The target is a bacterial antitoxin, or possibly one domain of it, and the binder is a nanobody.

Target sequence: MTTWRRKSKGDARALIGELKDNLYYLDMVAEDGVPLATVVSKLSIDEYKRLRNAGYAFDALKRQKIADYESLKGTDLSSWAGKSTEELIDSIFDKLNMLKIKFPHVAESDKYRWNVRVENIRKRIWLLLKHVGA

Starting nanobody: QVQLVESGGGLVQAGGSLRLSCAASGFTDSPFYMAWYRQAPGKEREWVAAISTLIGITKYADSVKGRFTISRDNAKNTVYLQMNSLKPEDTAVYYCYVRSFSSYWGQGTQVTVSA

The site is mostly helical. It includes target residues K20 to D32, a stretch from Y69 to L77 that is partly loop, and a helix carrying E119, W126 and K130. Numbering runs sequentially along each chain, without an antibody scheme.

Structures and binding outcomes alike are computed, not measured. Each candidate edits the best nanobody so far, called the parent, and is compared with it.

## Candidate 1

What happens with D29A and F32Y, both in CDR1?

Prediction: The modelled interaction gets much weaker. In the parent, D29 hydrogen-bonds to target S71 and forms a salt bridge with target K130, while F32 lies against target W126. Alanine can make neither polar bond, but the candidate's placement is too uncertain to show new contacts.

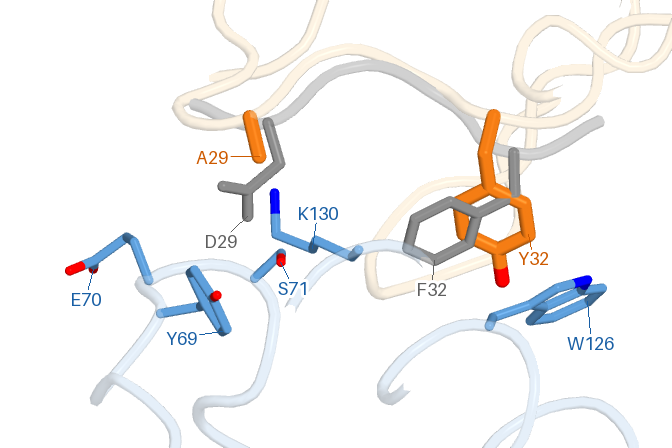
D29A and F32Y overlaid on the parent's pose near target S71, W126 and K130, with old side chains gray, new ones orange and target residues blue. Here and below, any dashes link polar atoms that lie close in one sampled model; only those that persist from model to model count as bonds in the text.

## Candidate 2

How do D29R and F32L fare at the same positions?

Prediction: They score far below the parent, with no reliable docking. Arginine would bring positive charge toward target K130, and leucine offers target W126 no aromatic ring. Either could hurt.

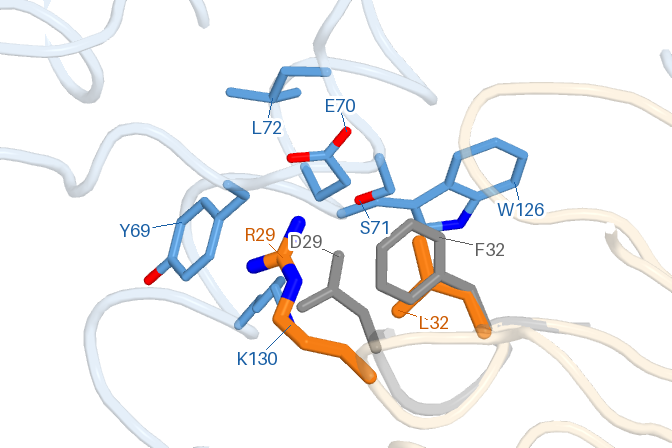
D29R and F32L on the parent's pose, near target S71, W126 and K130.

## Candidate 3

What if D29 stays and CDR1 takes T28V and F32Y?

Prediction: This is far inferior by the score, and the pose is unsettled. Valine removes the hydroxyl of T28, which touches target E70, and tyrosine adds one at position 32. Keeping D29 is evidently not enough.

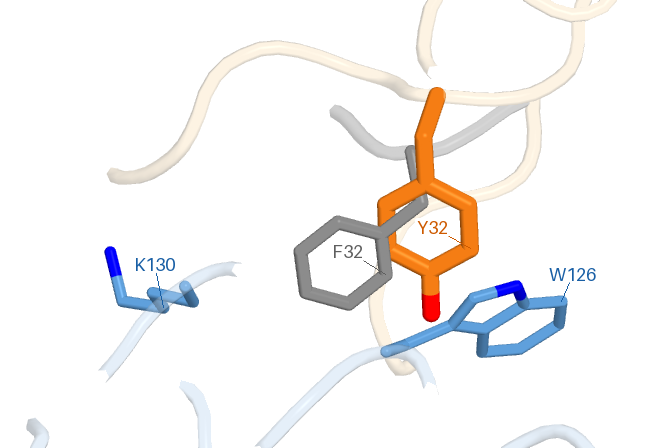
F32Y with target W126 and K130.

## Candidate 4

What comes of D29W in CDR1 with R99K and S100M in CDR3?

Prediction: The modelled interaction weakens sharply, leaving no trustworthy pose. Tryptophan removes the acid facing target K130. Lysine keeps the charge of R99, which pairs with target E119, but lacks its flat guanidinium group. S100 only grazes target W126.

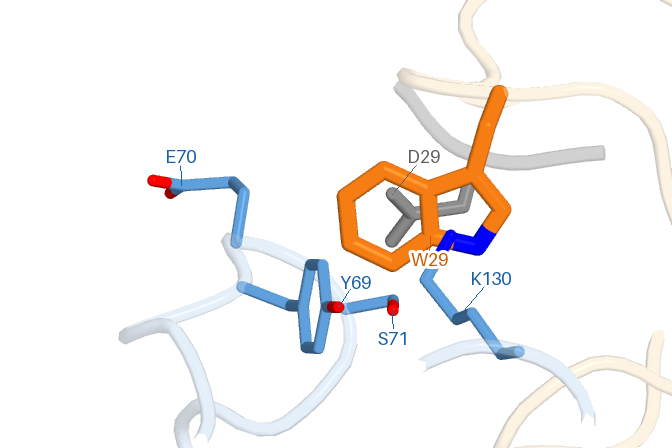
D29W on the parent's pose, near target E70, S71 and K130.

## Candidate 5

What do S102R and S103P do in CDR3?

Prediction: The candidate scores above the parent. S102 merely brushes target T75, whereas arginine rests against it and hydrogen-bonds to the backbone of target K73. The longer reach plausibly helps. Position 103 has no lasting contact either way, though proline may stiffen the loop. Both edits carry forward.

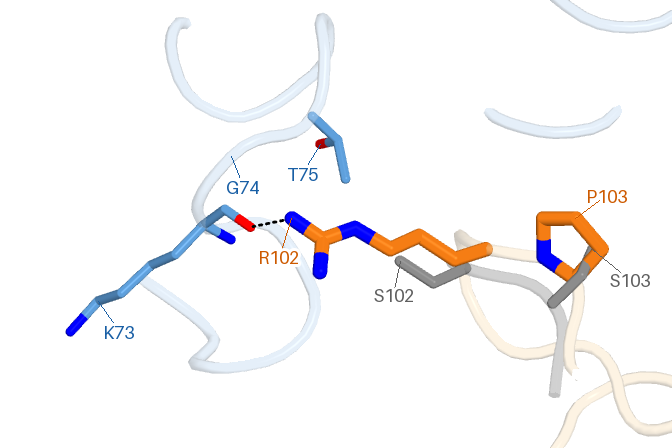
S102R and S103P with target K73, G74 and T75.

## Candidate 6

Are D29E, I57V in CDR2 and F101I in CDR3 interchangeable with the residues they replace?

Prediction: Together they are far inferior by the score. E29 keeps the bonds to target S71 and K130, and V57 still meets target Y24. I101 reaches target T75 but loses phenylalanine's contacts with target S71, L77 and L127, suggesting a poorly filled, largely hydrophobic patch. Framework Y37 also loses its hydrogen bond to target E31.

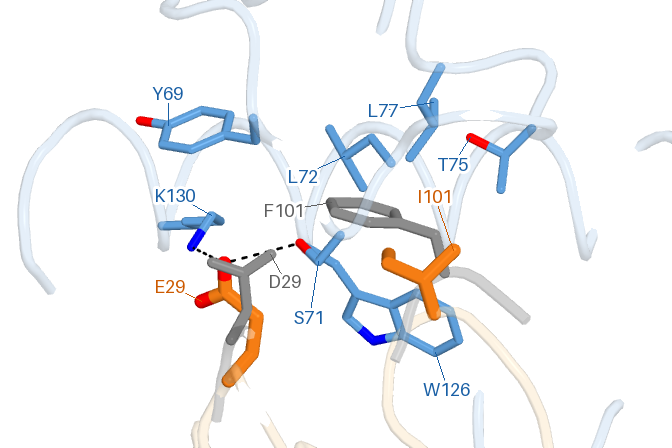
F101I and D29E with target S71, L72, L77, W126 and K130.

## Candidate 7

How does the model respond to F32Q and R102N?

Prediction: The interaction gets much weaker. Q32 still touches target W126 but loses the contact F32 now makes with target K130. The shorter N102 gives up the bond to target K73 and hardly reaches T75. Both losses may contribute.

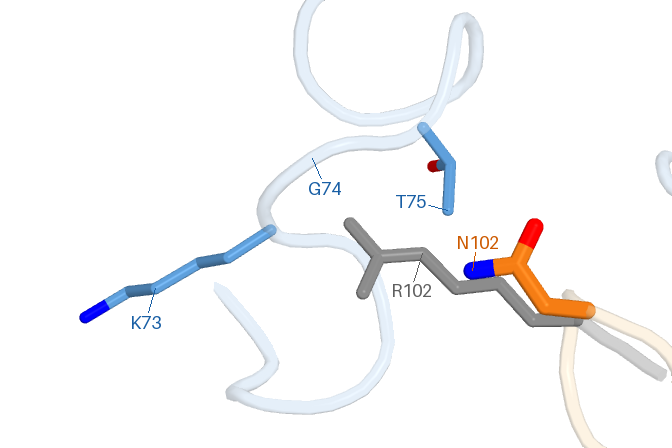
R102N with target K73, G74 and T75.

## Candidate 8

What about two large aromatics, T28Y and R99W?

Prediction: They score far below the parent, and the docking is uncertain. R99 now forms salt bridges with target E31 and E119, which tryptophan cannot replace. Tyrosine also adds bulk beside target E70.

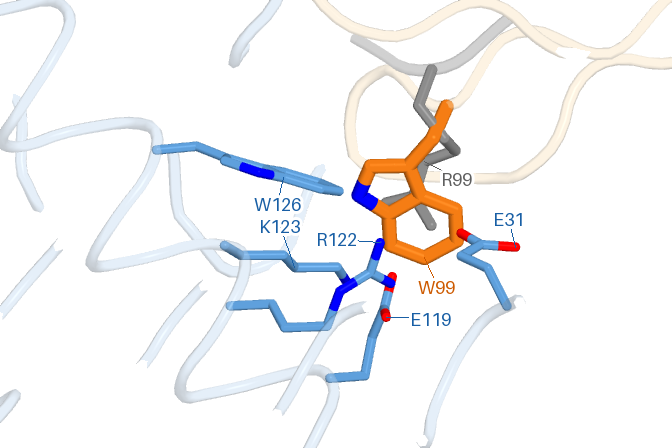
R99W on the parent's pose, among target E31, E119, R122 and W126.

## Candidate 9

Where do Y97F and R99I in CDR3 leave the design?

Prediction: It falls far below the parent, without a dependable pose. Phenylalanine lacks the hydroxyl that bonds Y97 to target E31. Isoleucine ends the charge repulsion with target R122 but also forfeits the salt bridges, which probably matter more.

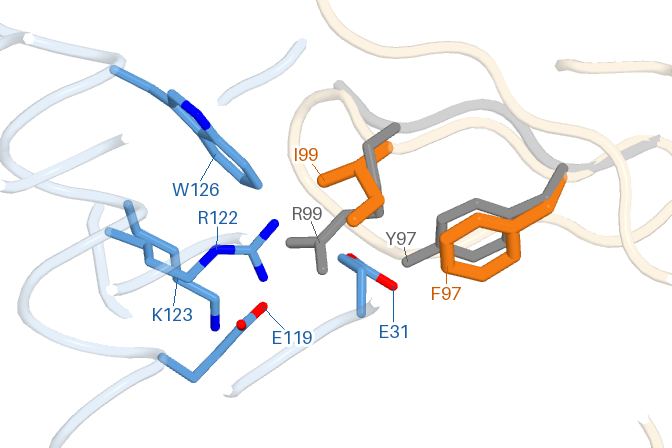
R99I and Y97F on the parent's pose, near target E31, E119 and R122.

## Candidate 10

Does swapping isomers in CDR2, I55L and I57L, matter?

Prediction: The score is about level, so the parent stays. Both leucines keep contact with target Y24, and L55 retains target L23 and adds K20. Elsewhere, binder L54 loses its backbone hydrogen bond to target K20 and binder Y33 leaves target D27. This patch seems to accept either hydrophobic shape.

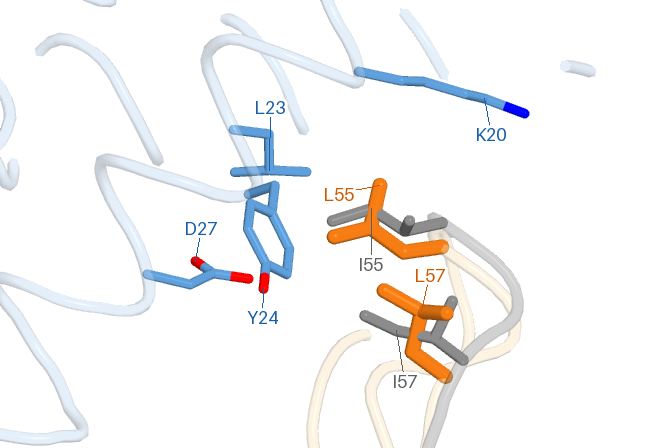
I55L and I57L with target K20, L23 and Y24.

## Candidate 11

What follows from enlarging side chains in CDR1 and CDR2 with F32W and L54F?

Prediction: The modelled interaction gets weaker. W32 keeps target W126 but loses K130. F54 keeps target W126 and L129 and adds A134, though its backbone bond to target K20 disappears, as does binder Y37's bond to target E31. This pair cannot show which edit is responsible.

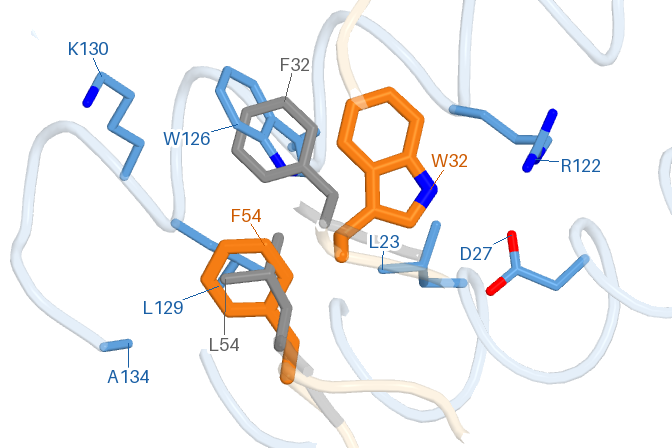
L54F and F32W with target W126, L129, K130 and A134.

## Candidate 12

What is the effect of Y33I in CDR1 and Y97G in CDR3?

Prediction: The candidate is far inferior by the score and cannot be placed reliably. In the parent, Y33 touches target D27 and E31 and hydrogen-bonds to D32, while Y97 bonds to target E31. Neither replacement side chain can donate a hydrogen bond to these acids.

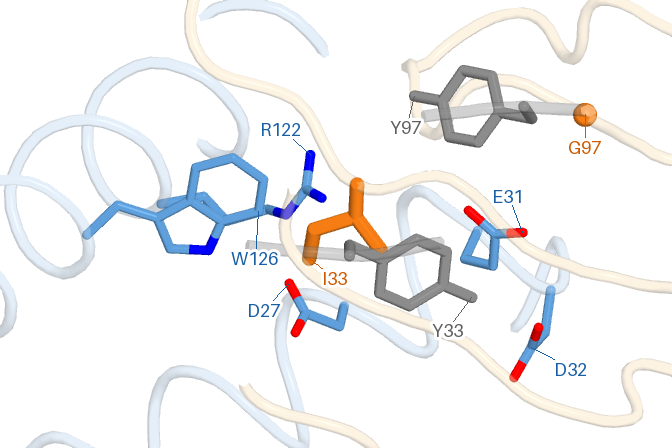
Y33I and Y97G with target D27, E31 and D32.

## Candidate 13

How does CDR1 take D29Q and F32M?

Prediction: The modelled interaction is much weaker and its geometry unclear. Glutamine has no charge to pair with target K130, and flexible methionine may fit target W126 less well than a ring.

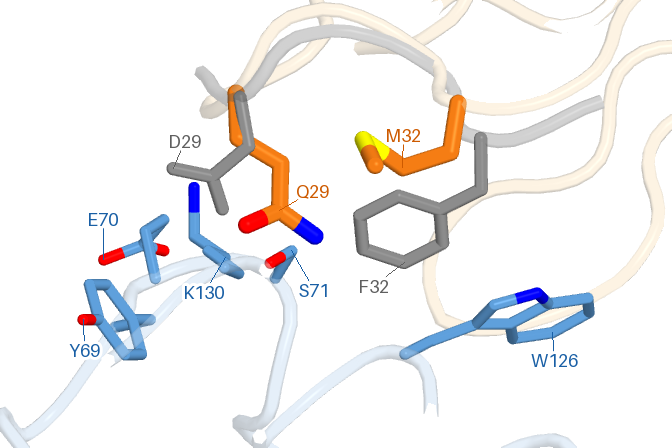
D29Q and F32M on the parent's pose, near target S71, W126 and K130.

## Candidate 14

What if S30D and P31L in CDR1 accompany L54F?

Prediction: The modelled interaction gets much stronger. S30 has no lasting contact, but D30 forms a salt bridge with target K130. F54 keeps the backbone bond to target K20 and extends its contacts from target W126 and L129 to K130 and A134. Binder S52 gains a hydrogen bond to target D27, while binder I57 leaves target Y24.

Position 31 makes no regular contact, though removing proline may let the loop adjust. L54F also appears in candidate 11, so its partners evidently matter. All three edits carry forward.

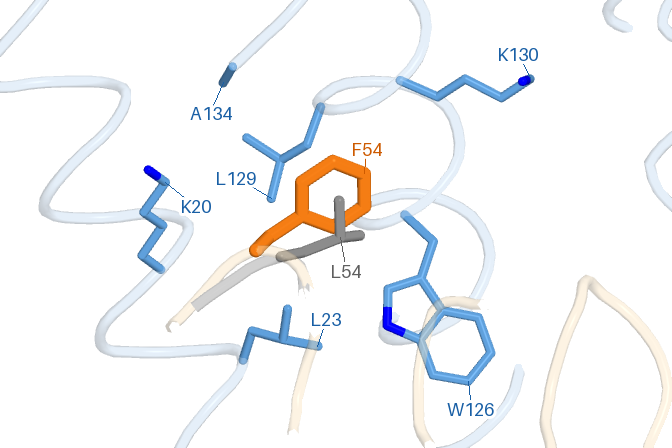
L54F with target K20, W126, L129, K130 and A134.

## Candidate 15

What happens when F32Y joins the reversal F54L?

Prediction: The pair scores far below the new parent. Y32 loses target K130. L54 touches target L23 and L129 but gives up W126, K130, A134 and the bond to K20. Both phenylalanines appear to suit this helix, though their effects are not separated.

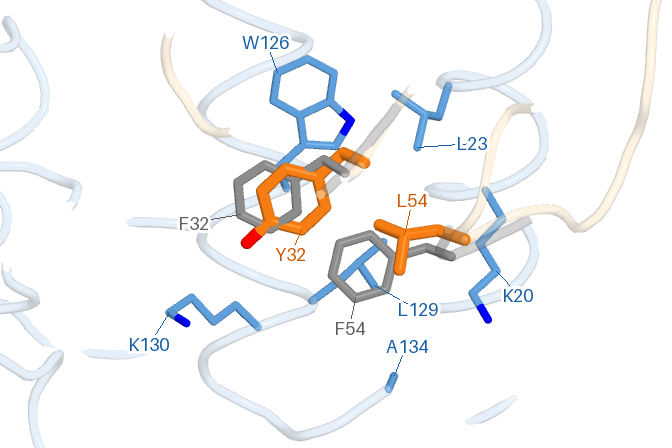
F54L and F32Y with target L23, W126, L129 and K130.

## Candidate 16

And F32Y with D29N, now that D30 is present?

Prediction: The modelled interaction weakens greatly. Despite its similar shape, N29 loses aspartate's hold on target S71. Y32 again keeps only target W126, and binder S52 loses its bond to target D27. A neighbouring acid does not rescue this pair.

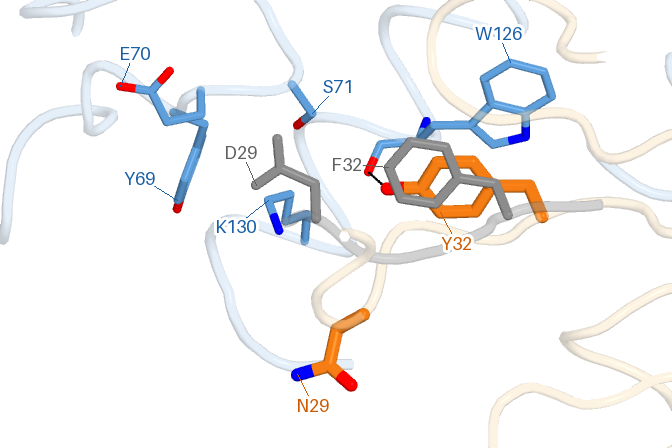
F32Y and D29N with target S71, W126 and K130.

## Candidate 17

What do M34L in CDR1 and S100N in CDR3 bring?

Prediction: The candidate is superior by the score. Where S100 skims target W126, N100 settles against target S71, which may help. Position 34 has no lasting target contact, so any effect is probably indirect. Binder I57 regains target Y24, while binder R99 loses its salt bridge to target E31. Both edits are kept.

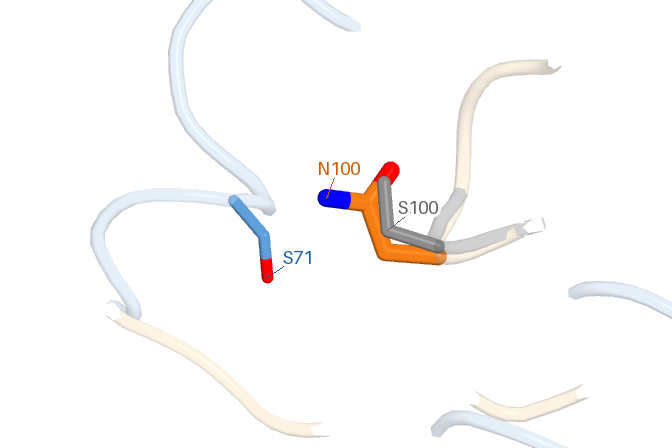
S100N with target S71.

## What the target wants

Candidate 17 is the best overall, carrying S30D, P31L, M34L, L54F, S100N, S102R and S103P. It scores far above the start, with a confidently predicted interface.

Final nanobody: QVQLVESGGGLVQAGGSLRLSCAASGFTDDLFYLAWYRQAPGKEREWVAAISTFIGITKYADSVKGRFTISRDNAKNTVYLQMNSLKPEDTAVYYCYVRNFRPYWGQGTQVTVSA

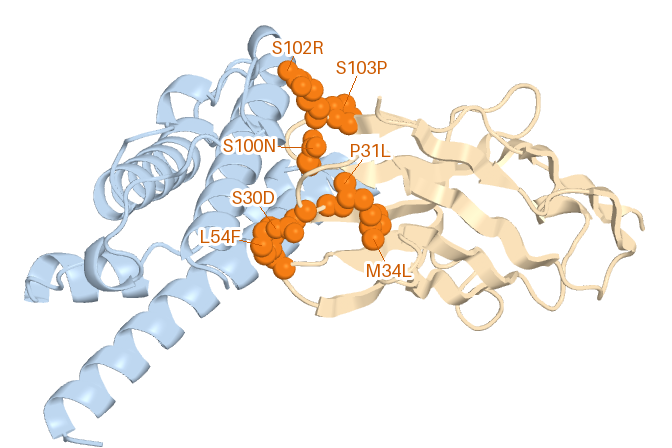
The final complex, with the target pale blue, the nanobody pale orange and side chains that differ from the start as orange spheres.

Since edits always come in groups, individual preferences are inferences. The predictions favor phenylalanines at binder positions 32, 54 and 101 around target W126, and aspartates at binder 29 and 30 facing target K130. They favor arginine at binder 99 for target E119 and at 102 for the backbone of target K73, with asparagine at binder 100 beside target S71.

Binder tyrosines 33, 37 and 97 meet target E31, and framework W47 and CDR2 K59 meet target D32. Binder positions 55 and 57 accept isoleucine or leucine against target Y24.

The predictions argue against stripping charge or hydrogen-bond donors from these contacts, or shrinking F101. They also discourage replacing D29, F32 or R99: every candidate that does so scores below its parent, even with a close chemical relative.